# Shaping a nanobody against a HicB-like antitoxin

A tryptophan sits on a strand of our target, just past a pair of acidic residues. The protein is a HicB-like antitoxin domain from Bacteroidota, and the site runs from that tryptophan across neighbouring strands to a helix. The binder is a 116-residue nanobody. Nothing here has been assayed: every structure and every effect on binding comes from a model.

The target: MTITAIIEQGEDGWLVGQLKEFPAVIDQGKTVEELKQNLLAGLQFYLEVQADLTTQEYAGRTYTQESLVA

The starting nanobody: EVQLVESGGGLVQAGGSLGLSCSASGLLLVFGIAGWYRQAPGKQREFVARITISGSINYADTVKGRFTISRDNAKNTVYLQMNSLKPEDTAVYYCSSQPSLDERYWGQGTLVTVSS

Structure prediction before any mutation:
Amino acid sequence: MTITAIIEQGEDGWLVGQLKEFPAVIDQGKTVEELKQNLLAGLQFYLEVQADLTTQEYAGRTYTQESLVA
Amino acid sequence: EVQLVESGGGLVQAGGSLGLSCSASGLLLVFGIAGWYRQAPGKQREFVARITISGSINYADTVKGRFTISRDNAKNTVYLQMNSLKPEDTAVYYCSSQPSLDERYWGQGTLVTVSS
């Protein structure tokens, strides 16, 4: 699976980018390399937040968890 | 429905400090870009500060070193600490949330008046 950044020129000479596959992941950088690093860090944090939110939906419910490796 | 509600504005003397907050509902501020803009009477709205999902922060040159943006994800709130205030900082301050590159939400604004 390829993750793609869409990049535009932002305010004050900064680049702004958004992940095509994860639209809520938007970040900035002064260079493409910095922007890519920030987008990847943002993706990791996005997934952690989403996992926490999913777990919260099960508060007070009986459930089990199984890990999957693809 | 998305709502952004600013608070903390008021009258302060030059050299003083003021803390603004923006509480959000209908979206998570941690996603996308959250920020602050301001508009003085008779002028265009201008960028003040922004913070991204990775925690990358940028400030307008006119406030760098004096203003600090921060975010509390558990409270779904973004803050702007304003120190060493000048009369030129007088404006209505607006909270902004940008959940995608082509979608942006604004609060109703909070007035900050800095007297000499």
């Amino acid at each position: 699976m390829t993750i793609t950044a869409i990049i535009e020129q932002g305010e004050d000479g900064w680049l702004v980018g958004q992940l095509k596959e994860f639209p809520a992941v938007i970040d900035q950088g002064k260079t493409v390399e910095e922007l890519k690093q920030n987008l990847l860090a943002g993706l990791q944090f996005y997934l952690e937040v989403q996992a926490d939110l999913t777990t919260q939906e099960y508060a007070g419910r009986t459930y089990t968890q199984e890990s999957l490796v693809a | 429905e998305v709502q952004l509600v600013e608070s903390g504005g008021g009258l302060v003397q030059a050299g003083g400090s003021l803390g603004l907050s923006c509480s959000a509902s209908g979206l998570l501020l941690v996603f996308g870009i959250a920020g602050w803009y301001r508009q003085a009477p008779g002028k265009q709205r201008e960028f003040v500060a922004r913070i991204t999902i990775s925690g990358s922060i940028n400030y307008a040159d006119t406030v760098k070193g004096r203003f600090t943006i921060s975010r509390d994800n558990a409270k779904n709130t973004v803050y702007l600490q304003m120190n060493s205030l000048k009369p030129e900082d007088t404006a209505v301050y607006y909270c902004s949330s940008q959940p995608s590159l082509d979608e942006r939400y604004w609060g109703q604004g909070t007035l900050v008046t800095v007297s000499s």

Numbering is sequential along each chain, with no antibody scheme. At the start, the binder's CDR1 lies against the target's A24, I26 and helix. In CDR2, T52 and S54 hydrogen-bond to target D27, R50 forms a salt bridge with target E11, and N58 rests on the tryptophan, target W14. CDR3 reaches target Q18 through L101.

All mutations are in the binder, and each mutant is compared with its parent, the best design so far.

## S54G+S56K+N58L

Could S54G+S56K+N58L weaken the interaction? Yes, it is predicted to. In the parent, S54 hydrogen-bonds to target D27, S56 to target Q28, and N58 leans on target W14. The mutant has no reliable placement, so its contacts are unknown, but losing both serine hydroxyls is a plausible cause. The parent stays.

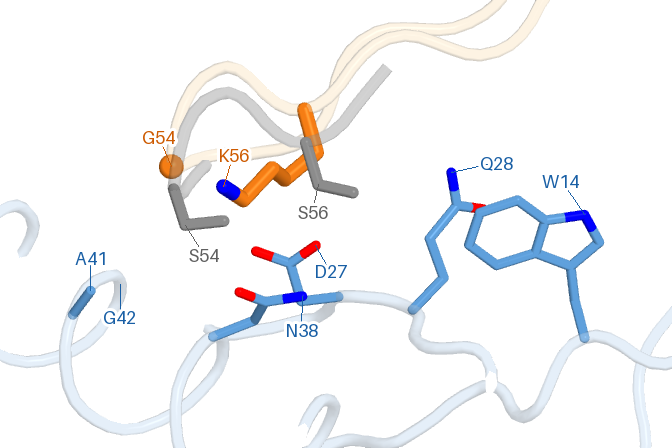
S56K and S54G near target D27, Q28 and N38, with old side chains in gray, new ones in orange and target residues in blue. Here and below, any dashes link polar atoms that lie close in one sampled model; the text counts only contacts that most of the models share.

## F31N+I53R

Is F31N+I53R favourable or unfavourable for binding? Strongly unfavourable, the model predicts. F31 normally covers target A24, Y46, V49 and Q50, while I53 meets target V25, G42 and Y46. No convincing complex forms, perhaps because a polar amide and a charged side chain suit this largely hydrophobic surface poorly. Neither is kept.

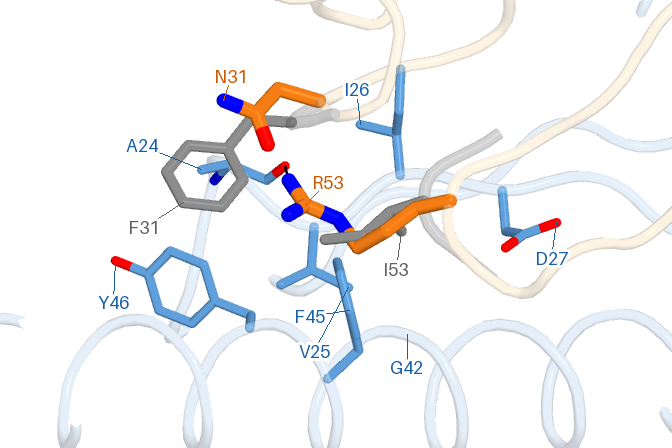
I53R and F31N beside target A24, G42, F45 and Y46.

## R50N+Y59R

Does R50N+Y59R compromise recognition of the target? No, predicted recognition improves. N50 gives up the salt bridge to target E11 but still hydrogen-bonds to target Q28, and R59 only grazes target D12. The framework's Y37 now presses against target E11, and F47 against target E11 and D12, although I53 leaves target V25.

A shorter residue at 50 may let the acidic pair settle against the framework, so a salt bridge is not always worth its space. Both mutations enter the new parent.

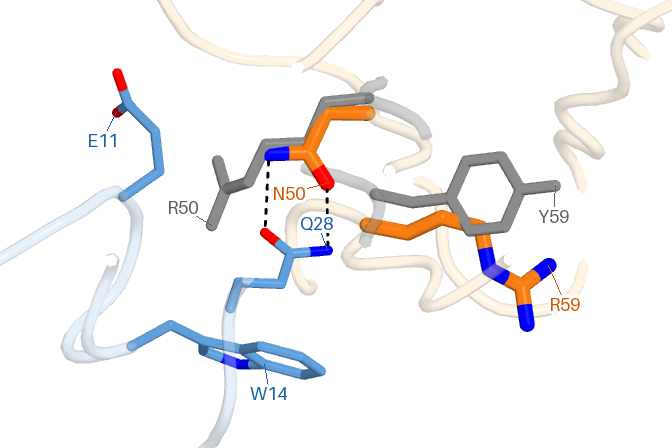
R50N and Y59R with target E11, W14 and Q28.

## G32L+S54T+R59H

Can G32L+S54T+R59H out-bind the parent? No, it is predicted to fall short. L32 gains packing on target I26, and L101 reaches target G17, but V30 and F31 lose their hold on the target helix at F45, Y46 and V49. T54 keeps a hydrogen bond to target D27 while losing the backbone one, and H59 remains marginal. Extra bulk may be nudging the loops out of place. The parent stands.

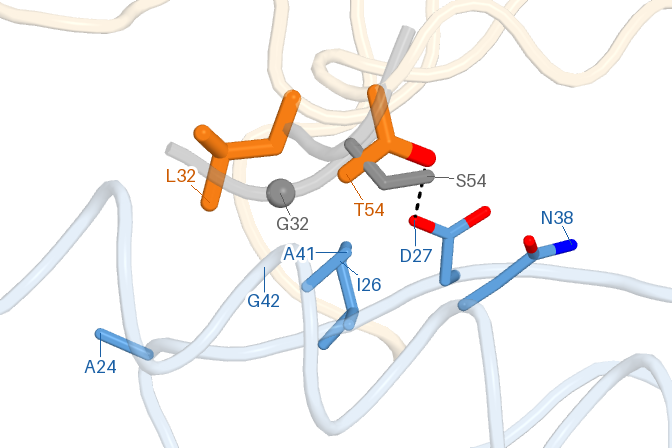
S54T and G32L near target A24, I26, D27 and N38.

## S54D+R59L+R104K

Does S54D+R59L+R104K gain or lose affinity? It loses a great deal of predicted affinity, and no dependable pose emerges. R59 and R104 only brush the target's acidic pair in the parent, whereas S54 bonds to target D27. Placing one carboxylate beside another is the likeliest problem, though it is not isolated here. All three are dropped.

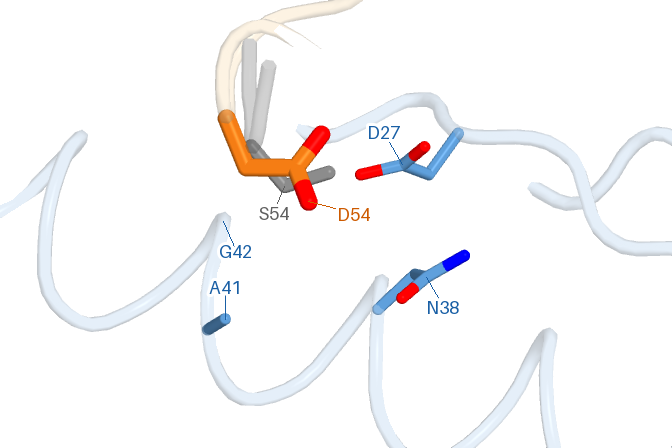
S54D facing target D27, N38, A41 and G42.

## P99S+S100N

Suppose a colleague expects P99S+S100N to bind more poorly than the parent: does the model agree? No, predicted binding is comparable. Both positions skim the target around Q18, P23 and I26 before and after, so little is gained or lost. The parent is retained.

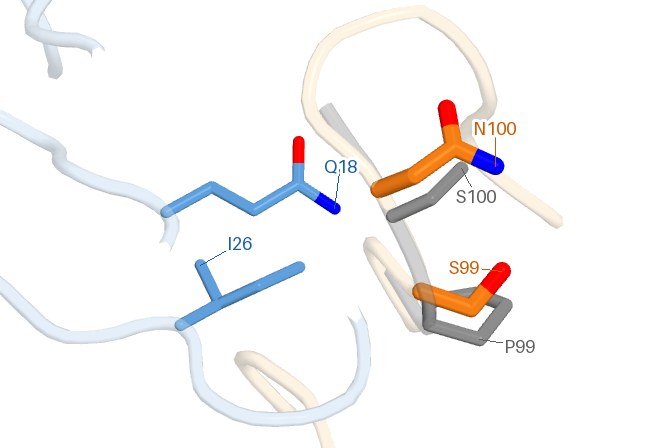
P99S and S100N near target Q18 and I26.

## F31M+S54H

Could F31M+S54H weaken the interaction? Yes, the prediction is much weaker, with no trustworthy pose. Methionine replaces the ring that lies on target Y46 and V49. Histidine may be too large for the spot where S54 nestles among target D27, N38 and A41. Neither goes forward.

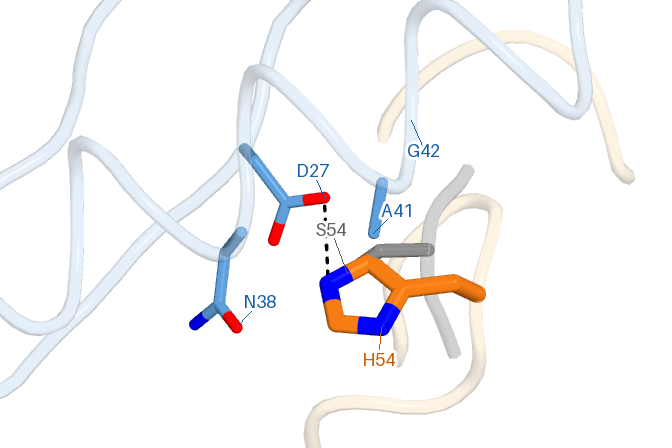
S54H among target D27, N38, A41 and G42.

## N50V+S54T+I57V

Is N50V+S54T+I57V favourable for binding? It is predicted to be very unfavourable. Valine cannot make N50's side-chain hydrogen bond to target Q28, and threonine adds a methyl beside target D27, while I57 has little contact to lose. The complex is unresolved. Since S54T still allowed a pose earlier, it probably isn't the whole story. The parent stays.

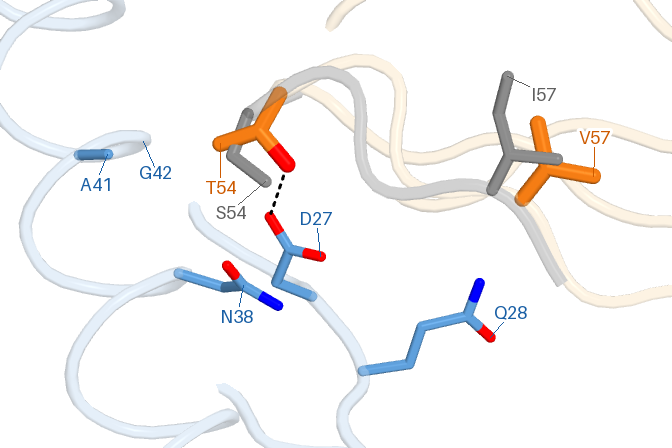
S54T and I57V near target D27, Q28 and N38.

## S100R+L101I

Does S100R+L101I compromise recognition? No, modelled recognition improves. I101 keeps target Q18 and trades target E8 and V16 for I26, while R100 only skims target P23 and I26. These contacts don't clearly explain the gain. Both mutations are carried forward.

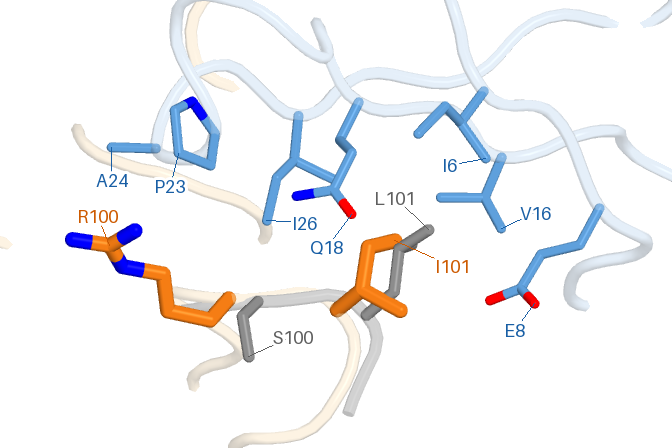
L101I and S100R with target E8, V16, Q18, P23 and I26.

## F31Y+S54Q+I57L

Can F31Y+S54Q+I57L out-bind the parent? No, the prediction falls far short, and the binder finds no settled position. Tyrosine preserves the ring that faces target Y46, and position 57 is peripheral. Suspicion therefore falls on glutamine, which is much longer than the serine bonded to target D27. The set is discarded.

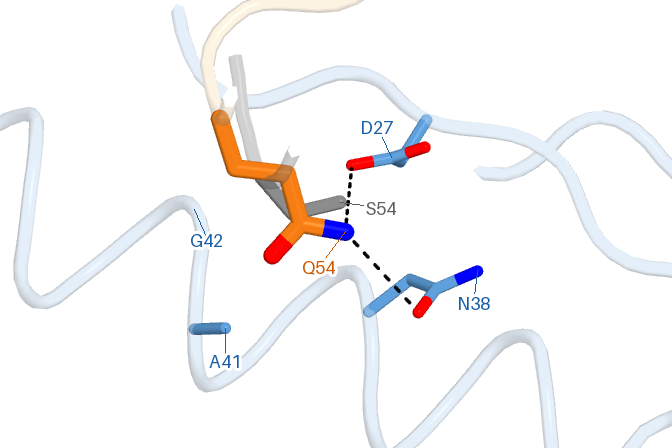
S54Q beside target D27, N38, A41 and G42.

## N58D+R100T

Does N58D+R100T gain or lose affinity? It loses affinity in the model. D58 keeps both the packing and the hydrogen bond with target W14, but brings a negative charge close to target D12. T100 gives up a faint touch on target P23. Repulsion is a reasonable explanation: similar shape need not mean suitable chemistry. The parent remains.

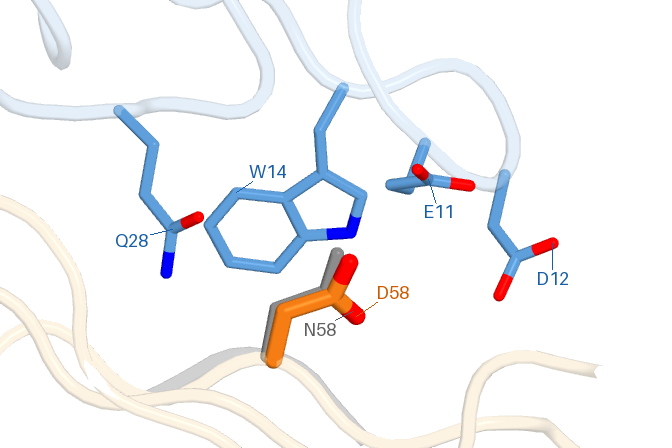
N58D next to target E11, D12 and W14.

## G32L+P99W

Would a colleague have grounds to expect poorer binding from G32L+P99W? Yes, predicted binding is far poorer. The small parent residues both graze target A24 and I26, yet neither large replacement makes a lasting contact. I101 also shifts from target I26 to E8. Added bulk seems to disturb the fit without buying any packing, and neither mutation is kept.

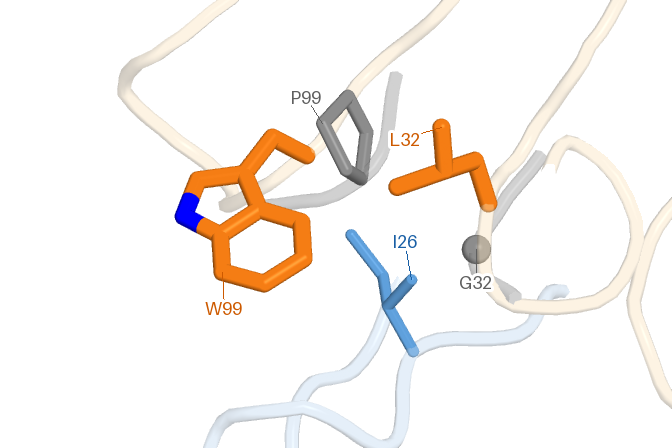
P99W and G32L around target I26.

## T52I+R59Y

Could T52I+R59Y weaken the interaction? Yes, it is expected to weaken it sharply, and no credible pose remains. R59 has no stable contact in this parent, but T52 hydrogen-bonds to target D27 and lies against target D27 and Q28. Isoleucine keeps the branching and loses the hydroxyl, which probably matters beside a carboxylate. The parent stays.

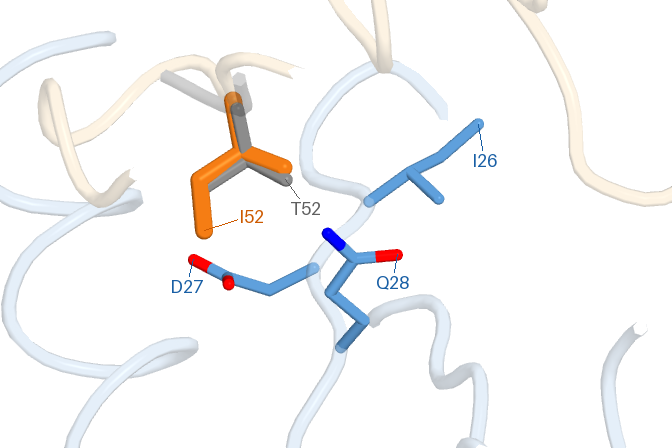
T52I against target I26, D27 and Q28.

## N58Q+P99V+I101L

Is N58Q+P99V+I101L favourable or unfavourable? Favourable, by prediction. The restored L101 spreads over target I6, E8, V16, G17 and Q18, adding a backbone hydrogen bond to the last. Q58 still rests on target W14 but now bonds to the backbone of target E11. V99 touches only lightly, while I33 gains target V16 and D27, and Q98 gains target I26.

Leucine reaches more of the sheet than it did earlier, suggesting that its fit depends on the rest of the loop. This mutant becomes the parent.

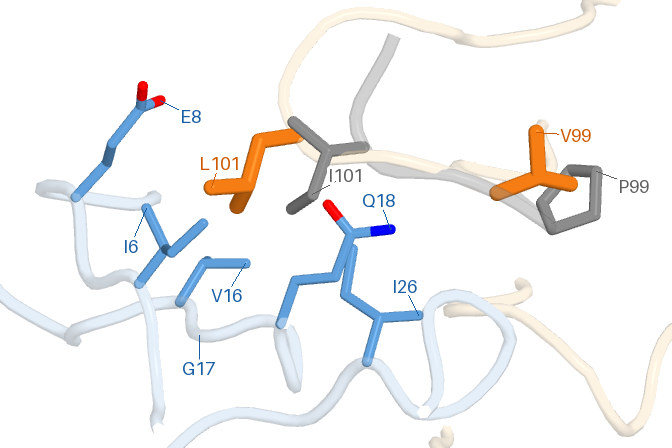
I101L and P99V over target I6, E8, V16, Q18 and I26.

## T52I+I53G+I57T

Does T52I+I53G+I57T compromise recognition? Yes, severely in the model, which cannot place the binder with confidence. The hydroxyl facing target D27 goes, as does the side chain lying on target G42, F45 and Y46. Either loss could matter more than the change at peripheral I57. None is kept.

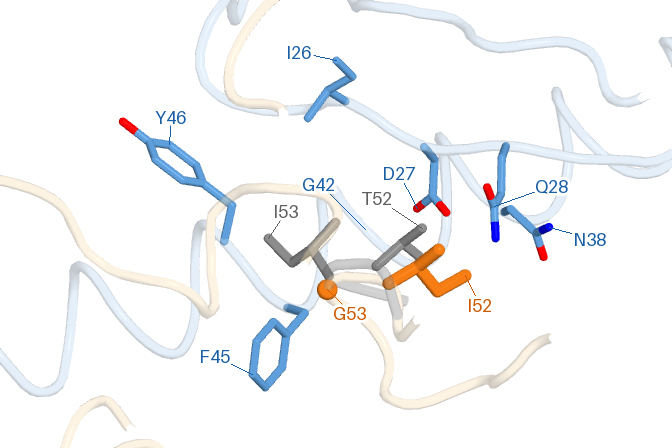
T52I and I53G near target D27, Q28, G42, F45 and Y46.

## I53R+Q58N+V99P

Can I53R+Q58N+V99P out-bind the parent? No, it is predicted to fall well short. R53 stays on target G42 and F45 and bonds to the backbone of target N38, but loses target Y46. Nearby, V30 leaves target F45, F31 slides from target Y46 to F45, and I33 leaves target D27. N58 keeps its contacts with target E11 and W14, and P99 is marginal.

Because N58 and P99 both served in earlier parents, arginine disrupting the helix packing is the likelier cause. The parent holds.

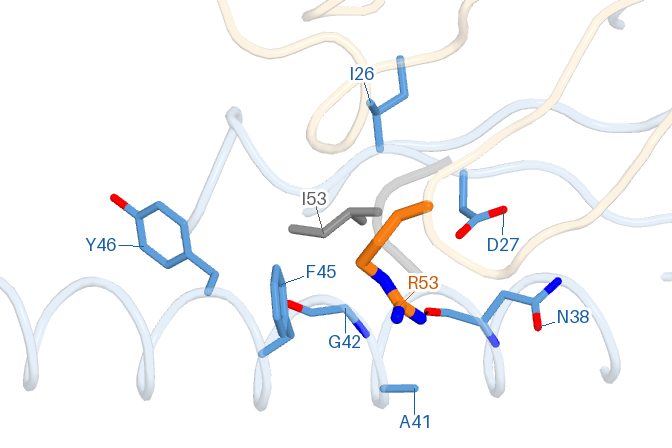
I53R beside target N38, G42, F45 and Y46.

## I53R+S56F+R100S

Does I53R+S56F+R100S gain or lose affinity? Computed affinity drops steeply, with no reliable structure to inspect. Arginine again faces the target helix, and phenylalanine cannot make S56's hydrogen bond to target Q28. Serine also replaces R100, which in this parent lies on target Q18 and P23 and bonds to the latter's backbone. The blame can't be divided, and all three are dropped.

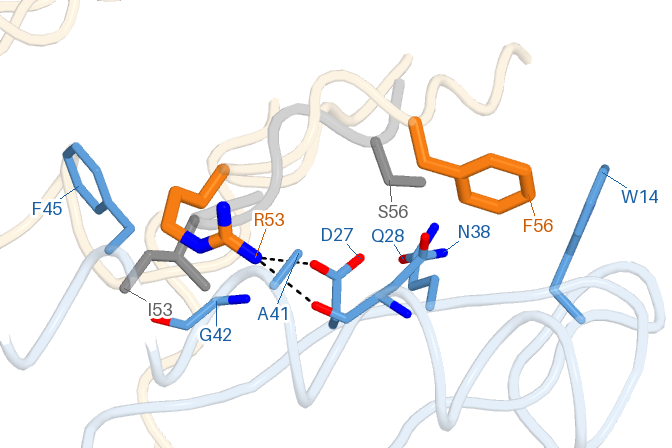
I53R and S56F near target W14, Q28, G42 and F45.

## L28Q+F31Y+Q58R

If a colleague says L28Q+F31Y+Q58R binds more poorly than the parent, should we agree? No, it is predicted to bind more strongly. R58 lies against target W14 and E11 and forms salt bridges with target E11 and D12. Y31 keeps target Y46, exchanging target V49 and Q50 for A24, while the binder's new Q28 makes no lasting contact. V99 gains a backbone hydrogen bond to target Q18, though Y37 lets go of target E11 and I33 of target V16.

Charge pairing is the natural reading, consistent with the loss when aspartate sat at 58, but no mutant isolates it. All three are carried forward.

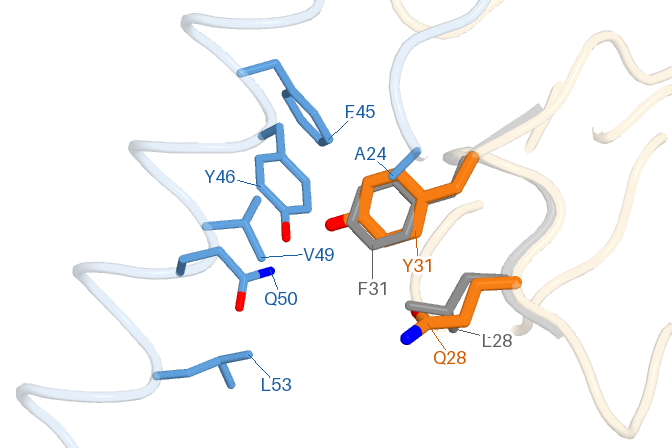
F31Y and L28Q near target A24, Y46, V49, Q50 and L53.

## I53V+S56A+L101V

Could I53V+S56A+L101V weaken the interaction? Yes, the model predicts a large loss and offers no firm pose. Each mutation trims a side chain in use: I53 on target G42 and F45, S56 bonded to target Q28, and L101 across the target sheet. Conservative changes may add up when each removes some contact. The parent stays.

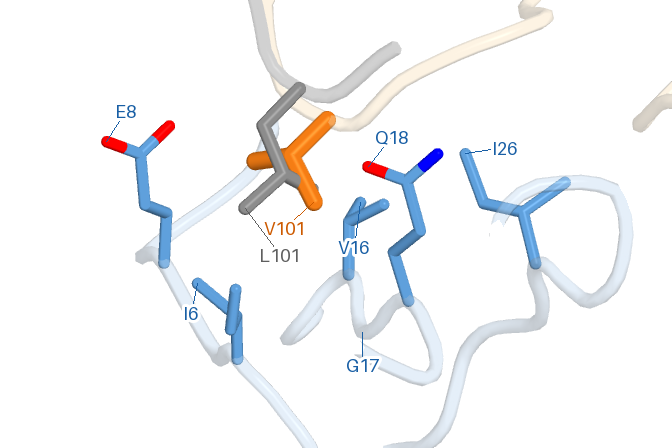
L101V above target I6, E8, V16, G17 and Q18.

## What this target wants

The best design is the L28Q+F31Y+Q58R mutant, which differs from the start by L28Q+F31Y+R50N+N58R+Y59R+P99V+S100R. It is predicted to bind far better than the starting nanobody, with a confidently modelled interface.

Its sequence: EVQLVESGGGLVQAGGSLGLSCSASGLQLVYGIAGWYRQAPGKQREFVANITISGSIRRADTVKGRFTISRDNAKNTVYLQMNSLKPEDTAVYYCSSQVRLDERYWGQGTLVTVSS

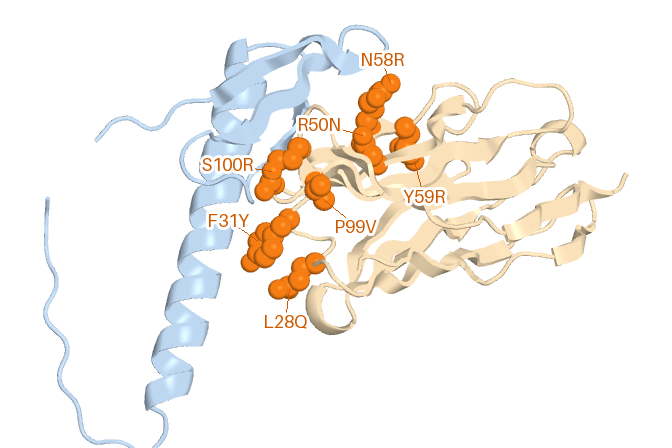
The whole final complex, with the target in pale blue, the binder in pale orange and side chains that differ from the start as orange spheres.

The predictions favour small polar side chains at the centre: T52 and S54 for target D27, and N50 and S56 for target Q28. Every mutant that alters 52, 54 or 56 fares worse, although always alongside other changes.

On either side, they favour hydrophobic packing. The target helix takes V30, an aromatic ring at 31 and isoleucine at 53. The sheet takes I33 and Q98 on target I26, and L101 from target I6 to Q18, supported by a backbone hydrogen bond from V99. At 58, the favoured residue is an arginine that can lie on target W14 while reaching target E11 and D12.

The models argue against negative charge near target D12 or D27, bulk at binder positions 32 and 54, losing the hydroxyls at 52, 54 and 56, and a charged or shortened side chain at 53.